The target is a bacterial cobalt transporter: MHVTNEDHSHCGCCHDHGHEHEHMHDHEHNEHAHGEQSMDEDTAVLAYMLDHNKHHAQELAVIAKHLREQGKEDAAAQVERGVEDFEKGNMRLSIALSLLK

The starting antibody Fv, with its heavy (H:) and light (L:) chains each numbered sequentially, is: VH: EVQLVESGGGLVQPGGSLRLSCAASGFTFSKYQMHWVRQSPGKGLEWVARIYPEDGTTRYADSVKGRFTISADTSKNTAYLQMNSLRAEDTAIYYCSRESKFHLLSLEYWGQGTLVTVSS VL: DIQMTQSPILLSASVGDRVTITCRASQDDDSVVAWYQQRTNGSPRLLIYSFTNLQSGVPSRFSGSRSGTDFTLTISSLQPEDIADYYCQQASVLTSTFGAGTKVEIK

Structure prediction before any mutation:
Amino acid sequence: MHVTNEDHSHCGCCHDHGHEHEHMHDHEHNEHAHGEQSMDEDTAVLAYMLDHNKHHAQELAVIAKHLREQGKEDAAAQVERGVEDFEKGNMRLSIALSLLK
Amino acid sequence: EVQLVESGGGLVQPGGSLRLSCAASGFTFSKYQMHWVRQSPGKGLEWVARIYPEDGTTRYADSVKGRFTISADTSKNTAYLQMNSLRAEDTAIYYCSRESKFHLLSLEYWGQGTLVTVSS
Amino acid sequence: DIQMTQSPILLSASVGDRVTITCRASQDDDSVVAWYQQRTNGSPRLLIYSFTNLQSGVPSRFSGSRSGTDFTLTISSLQPEDIADYYCQQASVLTSTFGAGTKVEIK
Repeated sequence: MHVTNEDHSHCGCCHDHGHEHEHMHDHEHNEHAHGEQSMDEDTAVLAYMLDHNKHHAQELAVIAKHLREQGKEDAAAQVERGVEDFEKGNMRLSIALSLLK
Repeated sequence: EVQLVESGGGLVQPGGSLRLSCAASGFTFSKYQMHWVRQSPGKGLEWVARIYPEDGTTRYADSVKGRFTISADTSKNTAYLQMNSLRAEDTAIYYCSRESKFHLLSLEYWGQGTLVTVSS
Repeated sequence: DIQMTQSPILLSASVGDRVTITCRASQDDDSVVAWYQQRTNGSPRLLIYSFTNLQSGVPSRFSGSRSGTDFTLTISSLQPEDIADYYCQQASVLTSTFGAGTKVEIK
């Protein structure tokens, strides 16, 4: 890829751009929508990402089973540990969704 | 409306086998983790197993590993628990339960339960 | 060894009383705590998920709280229909453990 002077990786955990895609909310007549737009969008993205990550963990579990059937036990064990780590990460995302309610 | 209906319980001798069924309706069955939880007199509730029906991934409690097999048939919207080498300690009411899609390991819906009695 | 210590085993209270049930859970950063109600001859019903969140359809008199590994289910004003057994659960991706239960009755 091109060499860029965009080196903001030092702030990798905080991607606050100051404005979000406001066009993602519905055309509704909400009376109590203060903050709903931003929180709903982040919550929706987080829920979508959690669902996506669950599928990845499940796909990896299938791969681990395949590797064991091929006799590749050490590799299968590492993939199984990876699945466990994804599942634990997914638990944290699930807790975050609960806190945002 | 979400419904879970267990069946297949009964009286069985130690060492015997039973297969429990959990017929599900009112939701996209393949997309929710399904659990078996049992309740015995004096011991209360005990988690047994879970399955994600779309890809068949499973986990088991240590007390049933190697003896019980959880499975799912997405064409019939049904989860199963095959119980082999049954012991007196396996006597319980067996519930199936559906996990929340986003609040993981929270068991949102429960069936009525089916009684398994293991007795000589 | 993961254990849930639930107390009291039996709780007798009057209608309108504030009722508190406590569970001590194992220290496990990768787990959640939930609370369930089971009426006589009924199936368990989820009350509280993810430590303190009230499940949809559960009356607002139920609440959950957390202090470290001590978890509390509170019924702010006990009603006759709250006669039931109550269970806490600590659940992780590898295992799940329920408390021994608390029987709540009206005196």

All structures and binding effects described here are computed predictions, plausible but not measured.

## Round 1

What does H:K101T + H:F102I, in CDR-H3, do to the starting design?

Result: The variant is predicted to bind far more weakly. In the starting design, H:F102 lies against target residues A47, L50 and L97 (target residues carry no prefix), and backbone hydrogen bonds link H:K101 to K54 and H:F102 to S94. The edited binder cannot be placed reliably. Two β-branched residues may distort the loop, but their effects cannot be separated.

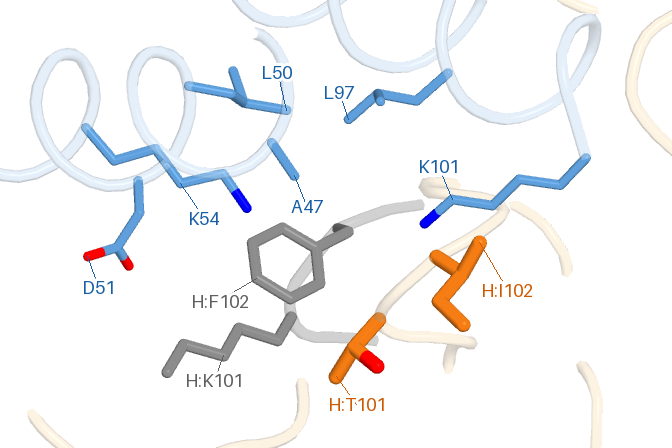
H:K101T + H:F102I near target A47, L50, K54 and L97, with old side chains gray, new ones orange and target residues blue. Each close-up shows one of several predicted models, with close polar atoms joined by dashes; the description keeps to bonds found in a majority of the models.

## Round 2

How does the starting design respond to L:V32Y + L:V93K, in CDR-L1 and CDR-L3?

Result: It is predicted to bind much more weakly. L:V32 originally rests on M91 and I95, and L:V93 on E87 and K88, while the variant has no dependable placement. Tyrosine may crowd the hydrophobic patch, or lysine may be repelled by K88.

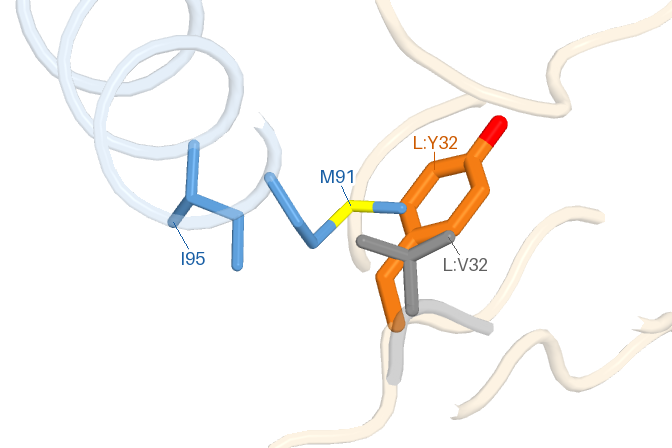
L:V32Y overlaid on the earlier pose, beside target M91 and I95.

## Round 3

What follows from L:S31F + L:N53D, in CDR-L1 and CDR-L2?

Result: Predicted binding is weaker, so the starting design remains the current lead. There, L:S31 only grazes I95, while L:N53 lies against S98 and hydrogen-bonds to its backbone. Aspartate cannot donate a hydrogen bond as asparagine can, but the variant's position is too uncertain to reveal a cause.

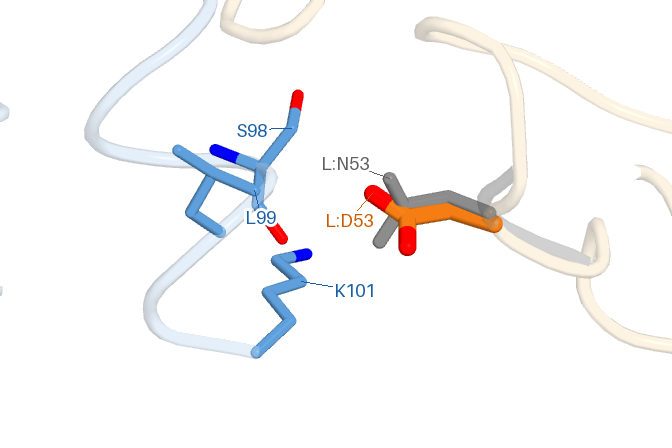
L:N53D overlaid on the earlier pose, near target S98, L99 and K101.

## Round 4

Does L:S31I + L:Y49F, which includes a framework position, change anything?

Result: Predicted binding is about the same, and neither edit is kept. L:I31 only brushes M91 and I95, and L:F49 keeps the tyrosine's faint touch on S98 but not on K101. The binder shifts and H:L104 loses its contact with M91, at no evident net cost.

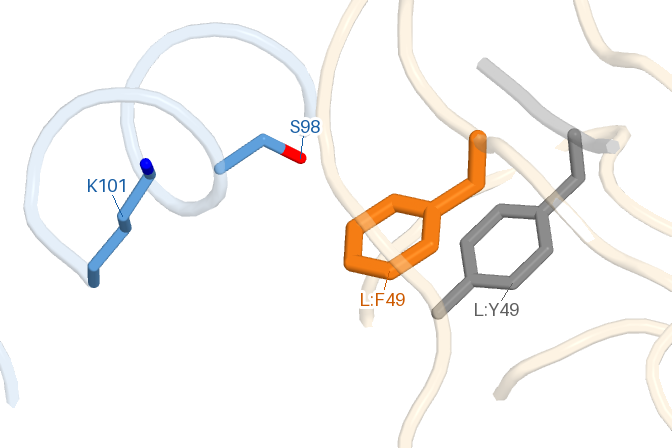
L:Y49F with target S98 and K101.

## Round 5

What happens with two larger side chains, H:L104F + L:S31R?

Result: This design is predicted to bind more weakly and is set aside. In the current lead, H:L104 of CDR-H3 nestles among K54, N90, M91 and S94, with a backbone hydrogen bond to S94. The variant cannot be positioned with confidence. A rigid ring may fit that space poorly, though the arginine at peripheral L:31 could also be responsible.

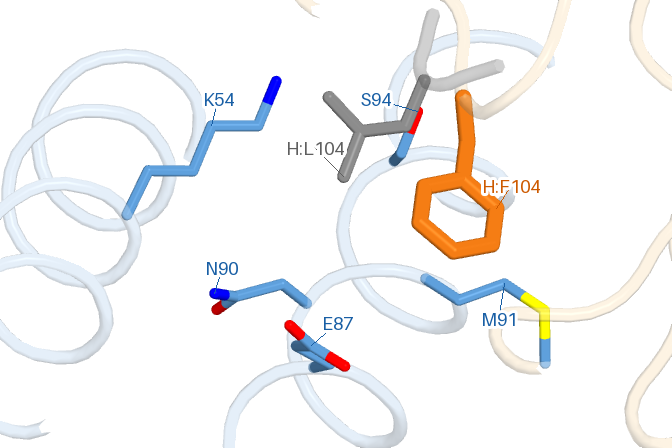
H:L104F among target K54, N90, M91 and S94.

## Round 6

How do tyrosines in CDR-H2 and CDR-H3, H:D55Y + H:H103Y, fare?

Result: The design is predicted to bind far more tightly and becomes the current lead. Where H:D55 met only Q58, H:Y55 spreads over H55, Q58, E59 and V62 and hydrogen-bonds to target H55. H:Y103 gives up the histidine's hydrogen bond to S98 but covers L97, S98 and K101.

As the binder shifts, H:T57 gains a hydrogen bond to Q58 and L:S50 loses one to S98. Broader coverage of the helices probably helps, as may removing a negative charge near E59, but neither edit can take sole credit.

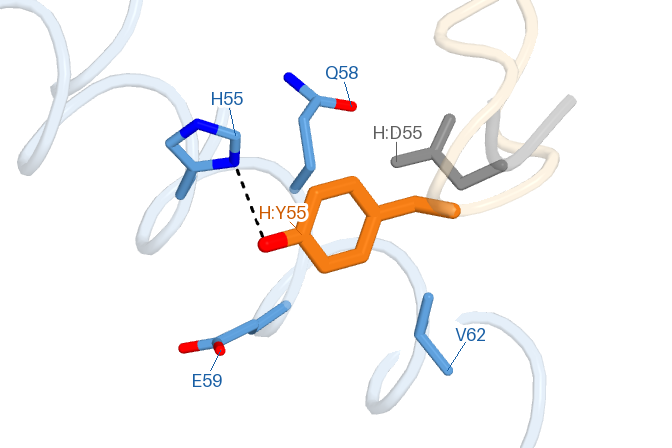
H:D55Y with target H55, Q58, E59 and V62.

## Round 7

With both tyrosines carried forward, what does H:Q33Y + H:F102L do?

Result: Expected binding hardly moves, and the current lead stands. In CDR-H1, H:Q33 had no stable contact, whereas H:Y33 leans on K54 and hydrogen-bonds to Q58. H:L102 preserves the phenylalanine's contacts with A47 and L97 and the backbone bond to S94. Both edits may be neutral, or a gain may offset a loss.

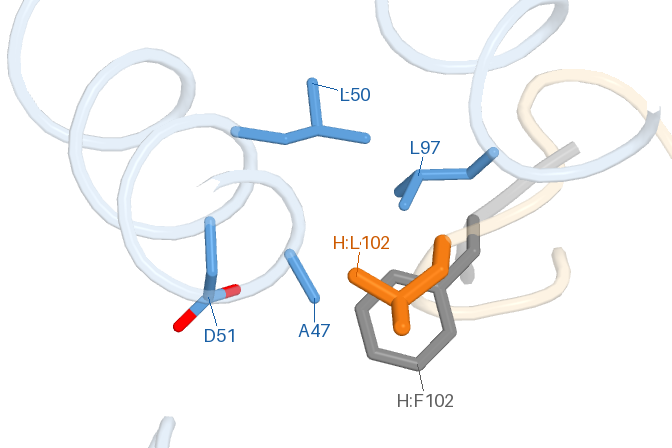
H:F102L near target A47, L50, D51 and L97.

## Round 8

What if the same CDR-H1 edit has a different partner, as in H:Q33Y + H:Y55L?

Result: This pair is predicted to bind more tightly, and both edits enter the current lead. H:Y33 lies against K54 and Q58 and hydrogen-bonds to Q58. H:L55 retains contact with H55, Q58 and E59, but loses V62 and the hydrogen bond.

Nearby, H:Y52 now hydrogen-bonds to target H55, H:E54 touches that same histidine, and H:T57 settles against Q58. The smaller leucine may let the whole CDR-H2 loop sit closer.

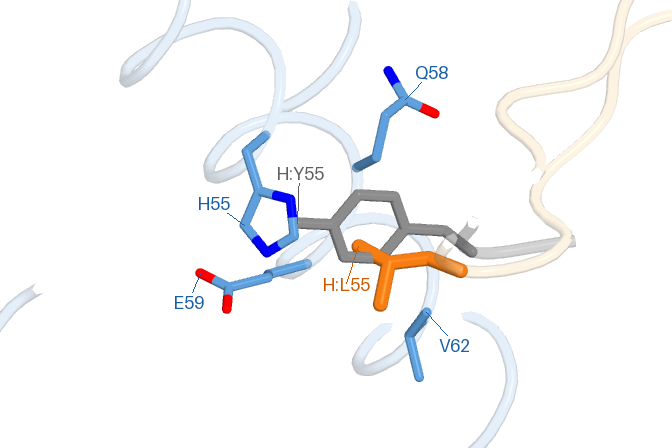
H:Y55L with target H55, Q58, E59 and V62.

## Round 9

What comes of the aromatic edits L:S31F + L:F51Y?

Result: No real change in binding is predicted, so neither is adopted. L:F31 skims M91 just as the serine did, and L:Y51 in CDR-L2 rests on I95 just as the phenylalanine did. The added ring and hydroxyl seem to find nothing new to engage.

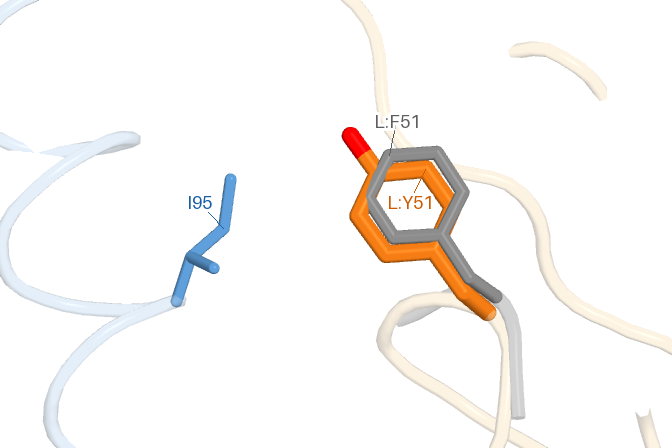
L:F51Y beside target I95.

## Round 10

How does H:L55Y + H:K101G compare with the current lead?

Result: It is predicted to bind far more weakly. H:Y55 reaches V62 again, but H:Y52 and H:E54 lose their hold on target H55. H:G101 keeps the backbone bond to K54 while forfeiting the salt bridge that H:K101 makes with D51 in the current lead. Since tyrosine at H:55 served well earlier, the lost charge or a floppier CDR-H3 probably contributes.

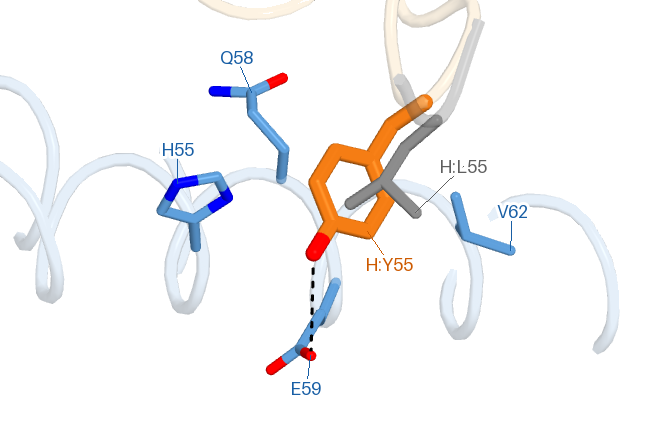
H:L55Y with target H55, Q58, E59 and V62.

## Round 11

What is the effect of H:L55A + H:Y103P?

Result: Much weaker binding is predicted, and the pair is dropped. H:A55 only just reaches Q58 and V62, and H:P103 trades the tyrosine's coverage of L97, S98 and K101 for glancing contact with S94 and S98. H:Y33 no longer lies against K54 and Q58, and H:Y52 loses its hydrogen bond.

New contacts from H:F102 and L:S50 do not compensate. Both substitutes probably cover too little surface, and proline may also bend the loop.

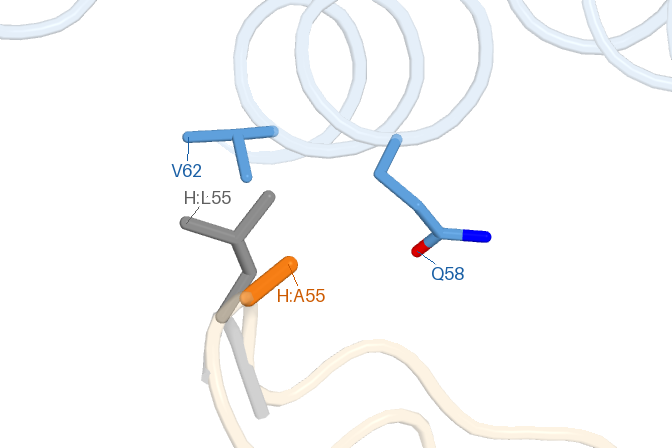
H:L55A near target Q58 and V62, with the old binder overlaid on the new pose.

## Round 12

Where does H:F102Y + L:L94K leave the design?

Result: Predicted binding stays level with the current lead, which is retained. H:Y102 repeats the phenylalanine's contacts with A47, L97 and S94. In CDR-L3, L:K94 lies against E84 as the leucine did and adds a salt bridge to it. Such a bridge may earn little because both charges must shed water to form it.

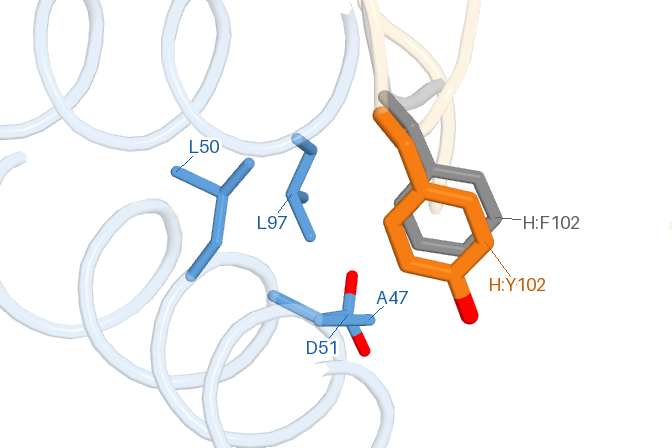
H:F102Y near target A47, L50, D51 and L97.

## Round 13

How do two smaller polar residues, H:Y33D + L:N53S, perform?

Result: The variant is expected to bind about as tightly, and is not carried forward. H:D33 replaces the tyrosine's contacts on K54 and Q58 with a salt bridge to K54. L:S53 loses the hydrogen bond to the S98 backbone. Elsewhere, L:Y49 moves against S98 and H:K101 loses its backbone bond to K54. These exchanges appear to balance.

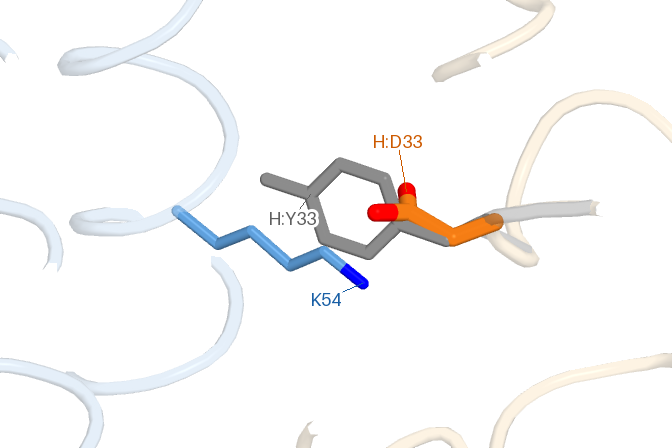
H:Y33D beside target K54, with the old binder overlaid on the new pose.

## Round 14

What does H:R59Y + H:Y103L do across CDR-H2 and CDR-H3?

Result: The design is predicted to bind far more weakly than the current lead. The salt bridge from H:R59 to E87 gives way to tyrosine hydrogen bonds with Q58 and E87. H:L103 touches S98 but misses L97 and K101, and L:D29 loses a backbone hydrogen bond to R92. The missing charge, the missing ring or both could explain the drop.

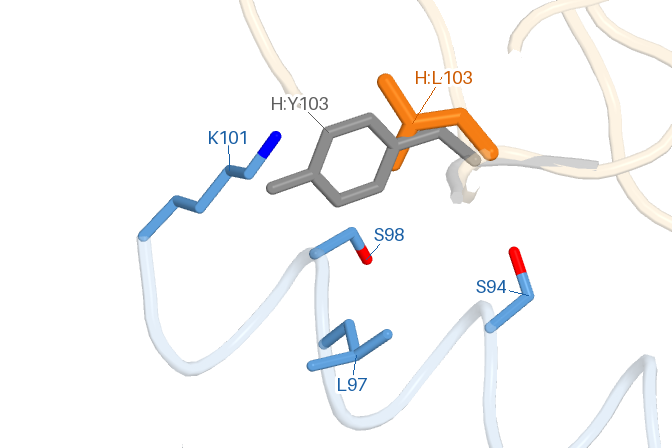
H:Y103L with target S94, L97, S98 and K101.

## Round 15

What should be expected from H:L55E + L:F51L?

Result: Modelled binding weakens, so the current lead holds. H:E55 keeps the leucine's contacts and hydrogen-bonds to target H55, but brings a negative charge close to E59. L:L51 loses the phenylalanine's contact with I95, and H:Y52, H:T57 and L:D29 also give up interactions. Charge repulsion and an uncovered I95 are both plausible causes.

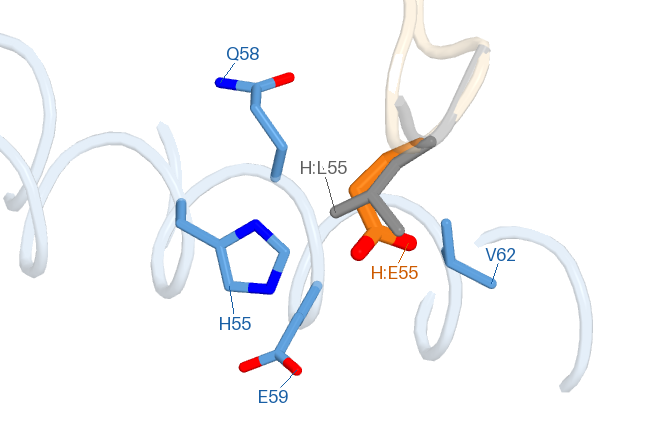
H:L55E near target H55, Q58 and E59, with the old binder overlaid on the new pose.

## Round 16

How does the interface take H:Y52M + L:L94F?

Result: The variant is predicted to bind more weakly and is not kept. H:M52 still meets H55 and Q58 but lacks the tyrosine's hydrogen bond, while H:E54 switches from resting on target H55 to hydrogen-bonding with it. L:F94 adds K88 to its contact with E84, yet L:V93 loses K88 and H:T57 loses A61. Flexible methionine may support CDR-H2 less well than a ring, or the phenylalanine may displace its neighbor.

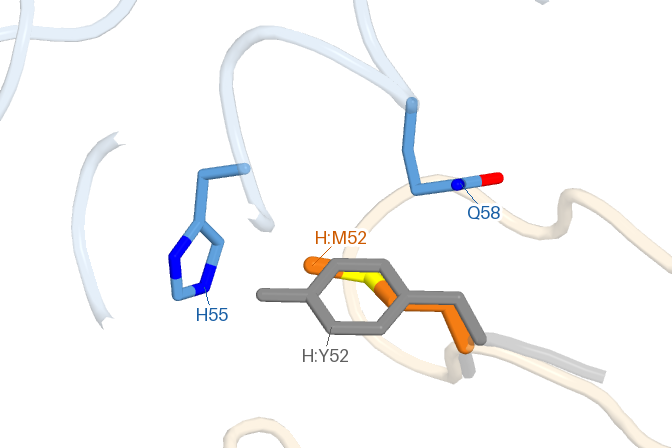
H:Y52M with target H55 and Q58.

## Round 17

What happens when one side chain shrinks and another grows, in H:Y52G + L:A91M?

Result: Predicted binding falls far below that of the current lead. H:G52 leaves target H55 and scarcely reaches Q58. H:Y33 loses its hydrogen bond to Q58, and H:E54 its contact with the histidine. In CDR-L3, L:M91 lacks even the alanine's slight touch on target M91. Removing the ring probably loosens this cluster, though the methionine's effect is not isolated.

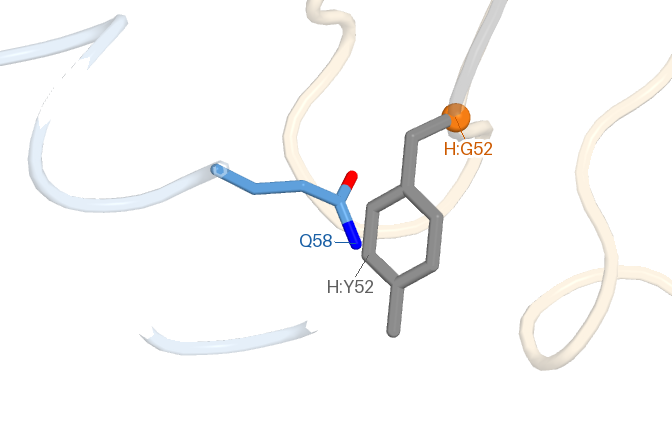
H:Y52G beside target Q58, with the old binder overlaid on the new pose.

## Round 18

What does H:Y33F + H:L55T bring?

Result: Binding is predicted to be essentially unchanged, and the current lead stays. H:F33 keeps the ring against K54 and Q58 without the hydrogen bond. H:T55 touches Q58 and V62, leaving H55 and E59. H:Y52 loses its hydrogen bond, and H:T57 no longer rests against Q58. The hydrogen bonds from H:Y33 and H:Y52 therefore seem dispensable here.

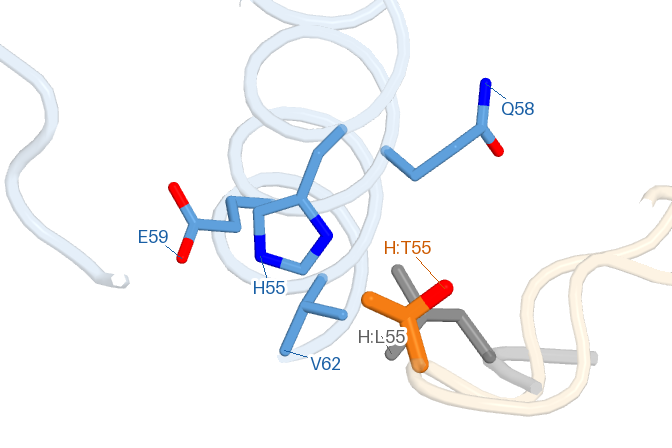
H:L55T with target H55, Q58, E59 and V62.

## What this target wants

The best design comes from round 8. It carries H:Q33Y + H:D55L + H:H103Y and is predicted to bind far more tightly than the start, with a confidently modelled interface: VH: EVQLVESGGGLVQPGGSLRLSCAASGFTFSKYYMHWVRQSPGKGLEWVARIYPELGTTRYADSVKGRFTISADTSKNTAYLQMNSLRAEDTAIYYCSRESKFYLLSLEYWGQGTLVTVSS VL: DIQMTQSPILLSASVGDRVTITCRASQDDDSVVAWYQQRTNGSPRLLIYSFTNLQSGVPSRFSGSRSGTDFTLTISSLQPEDIADYYCQQASVLTSTFGAGTKVEIK

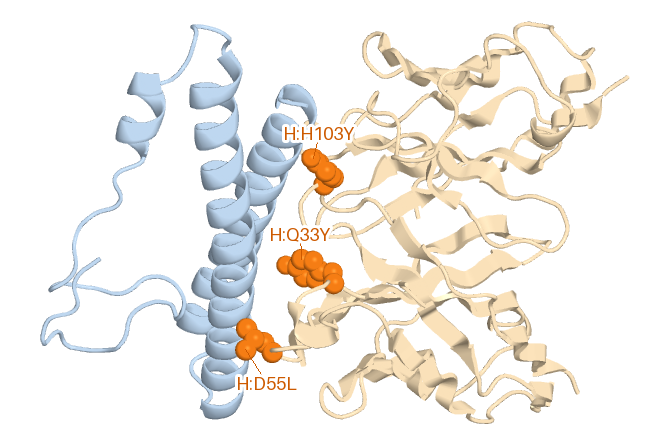
The whole final complex, with the target pale blue, the binder pale orange and side chains that differ from the start as orange spheres.

The predictions favor broad side-chain coverage of the target's helices, although every edit came in a pair, so preferences at single positions are inferences. In CDR-H3, they favor tyrosine at H:103 across L97, S98 and K101, and leucine at H:104 between K54 and S94. H:102 accepts phenylalanine, leucine or tyrosine against A47 and L97.

Around target H55 and Q58, they favor an aromatic ring at H:52 and a medium-sized, uncharged residue at H:55, such as leucine or threonine. H:33 is more permissive, accepting a ring or an aspartate facing K54. The best design also keeps positive charges at H:101 and H:59, opposite D51 and E87.

In the light chain, the favored designs keep valines at L:32 and L:93 and an aromatic ring at L:51 over I95. Larger residues at L:31 and an extra salt bridge from L:94 bring no predicted gain.

The changes to avoid are those that accompany weaker predicted binding: removing the rings at H:52 or H:103, placing an acid near E59, putting glycine or proline at contacting loop positions, giving up the heavy chain's salt bridges, and enlarging H:L104 or the two light-chain valines.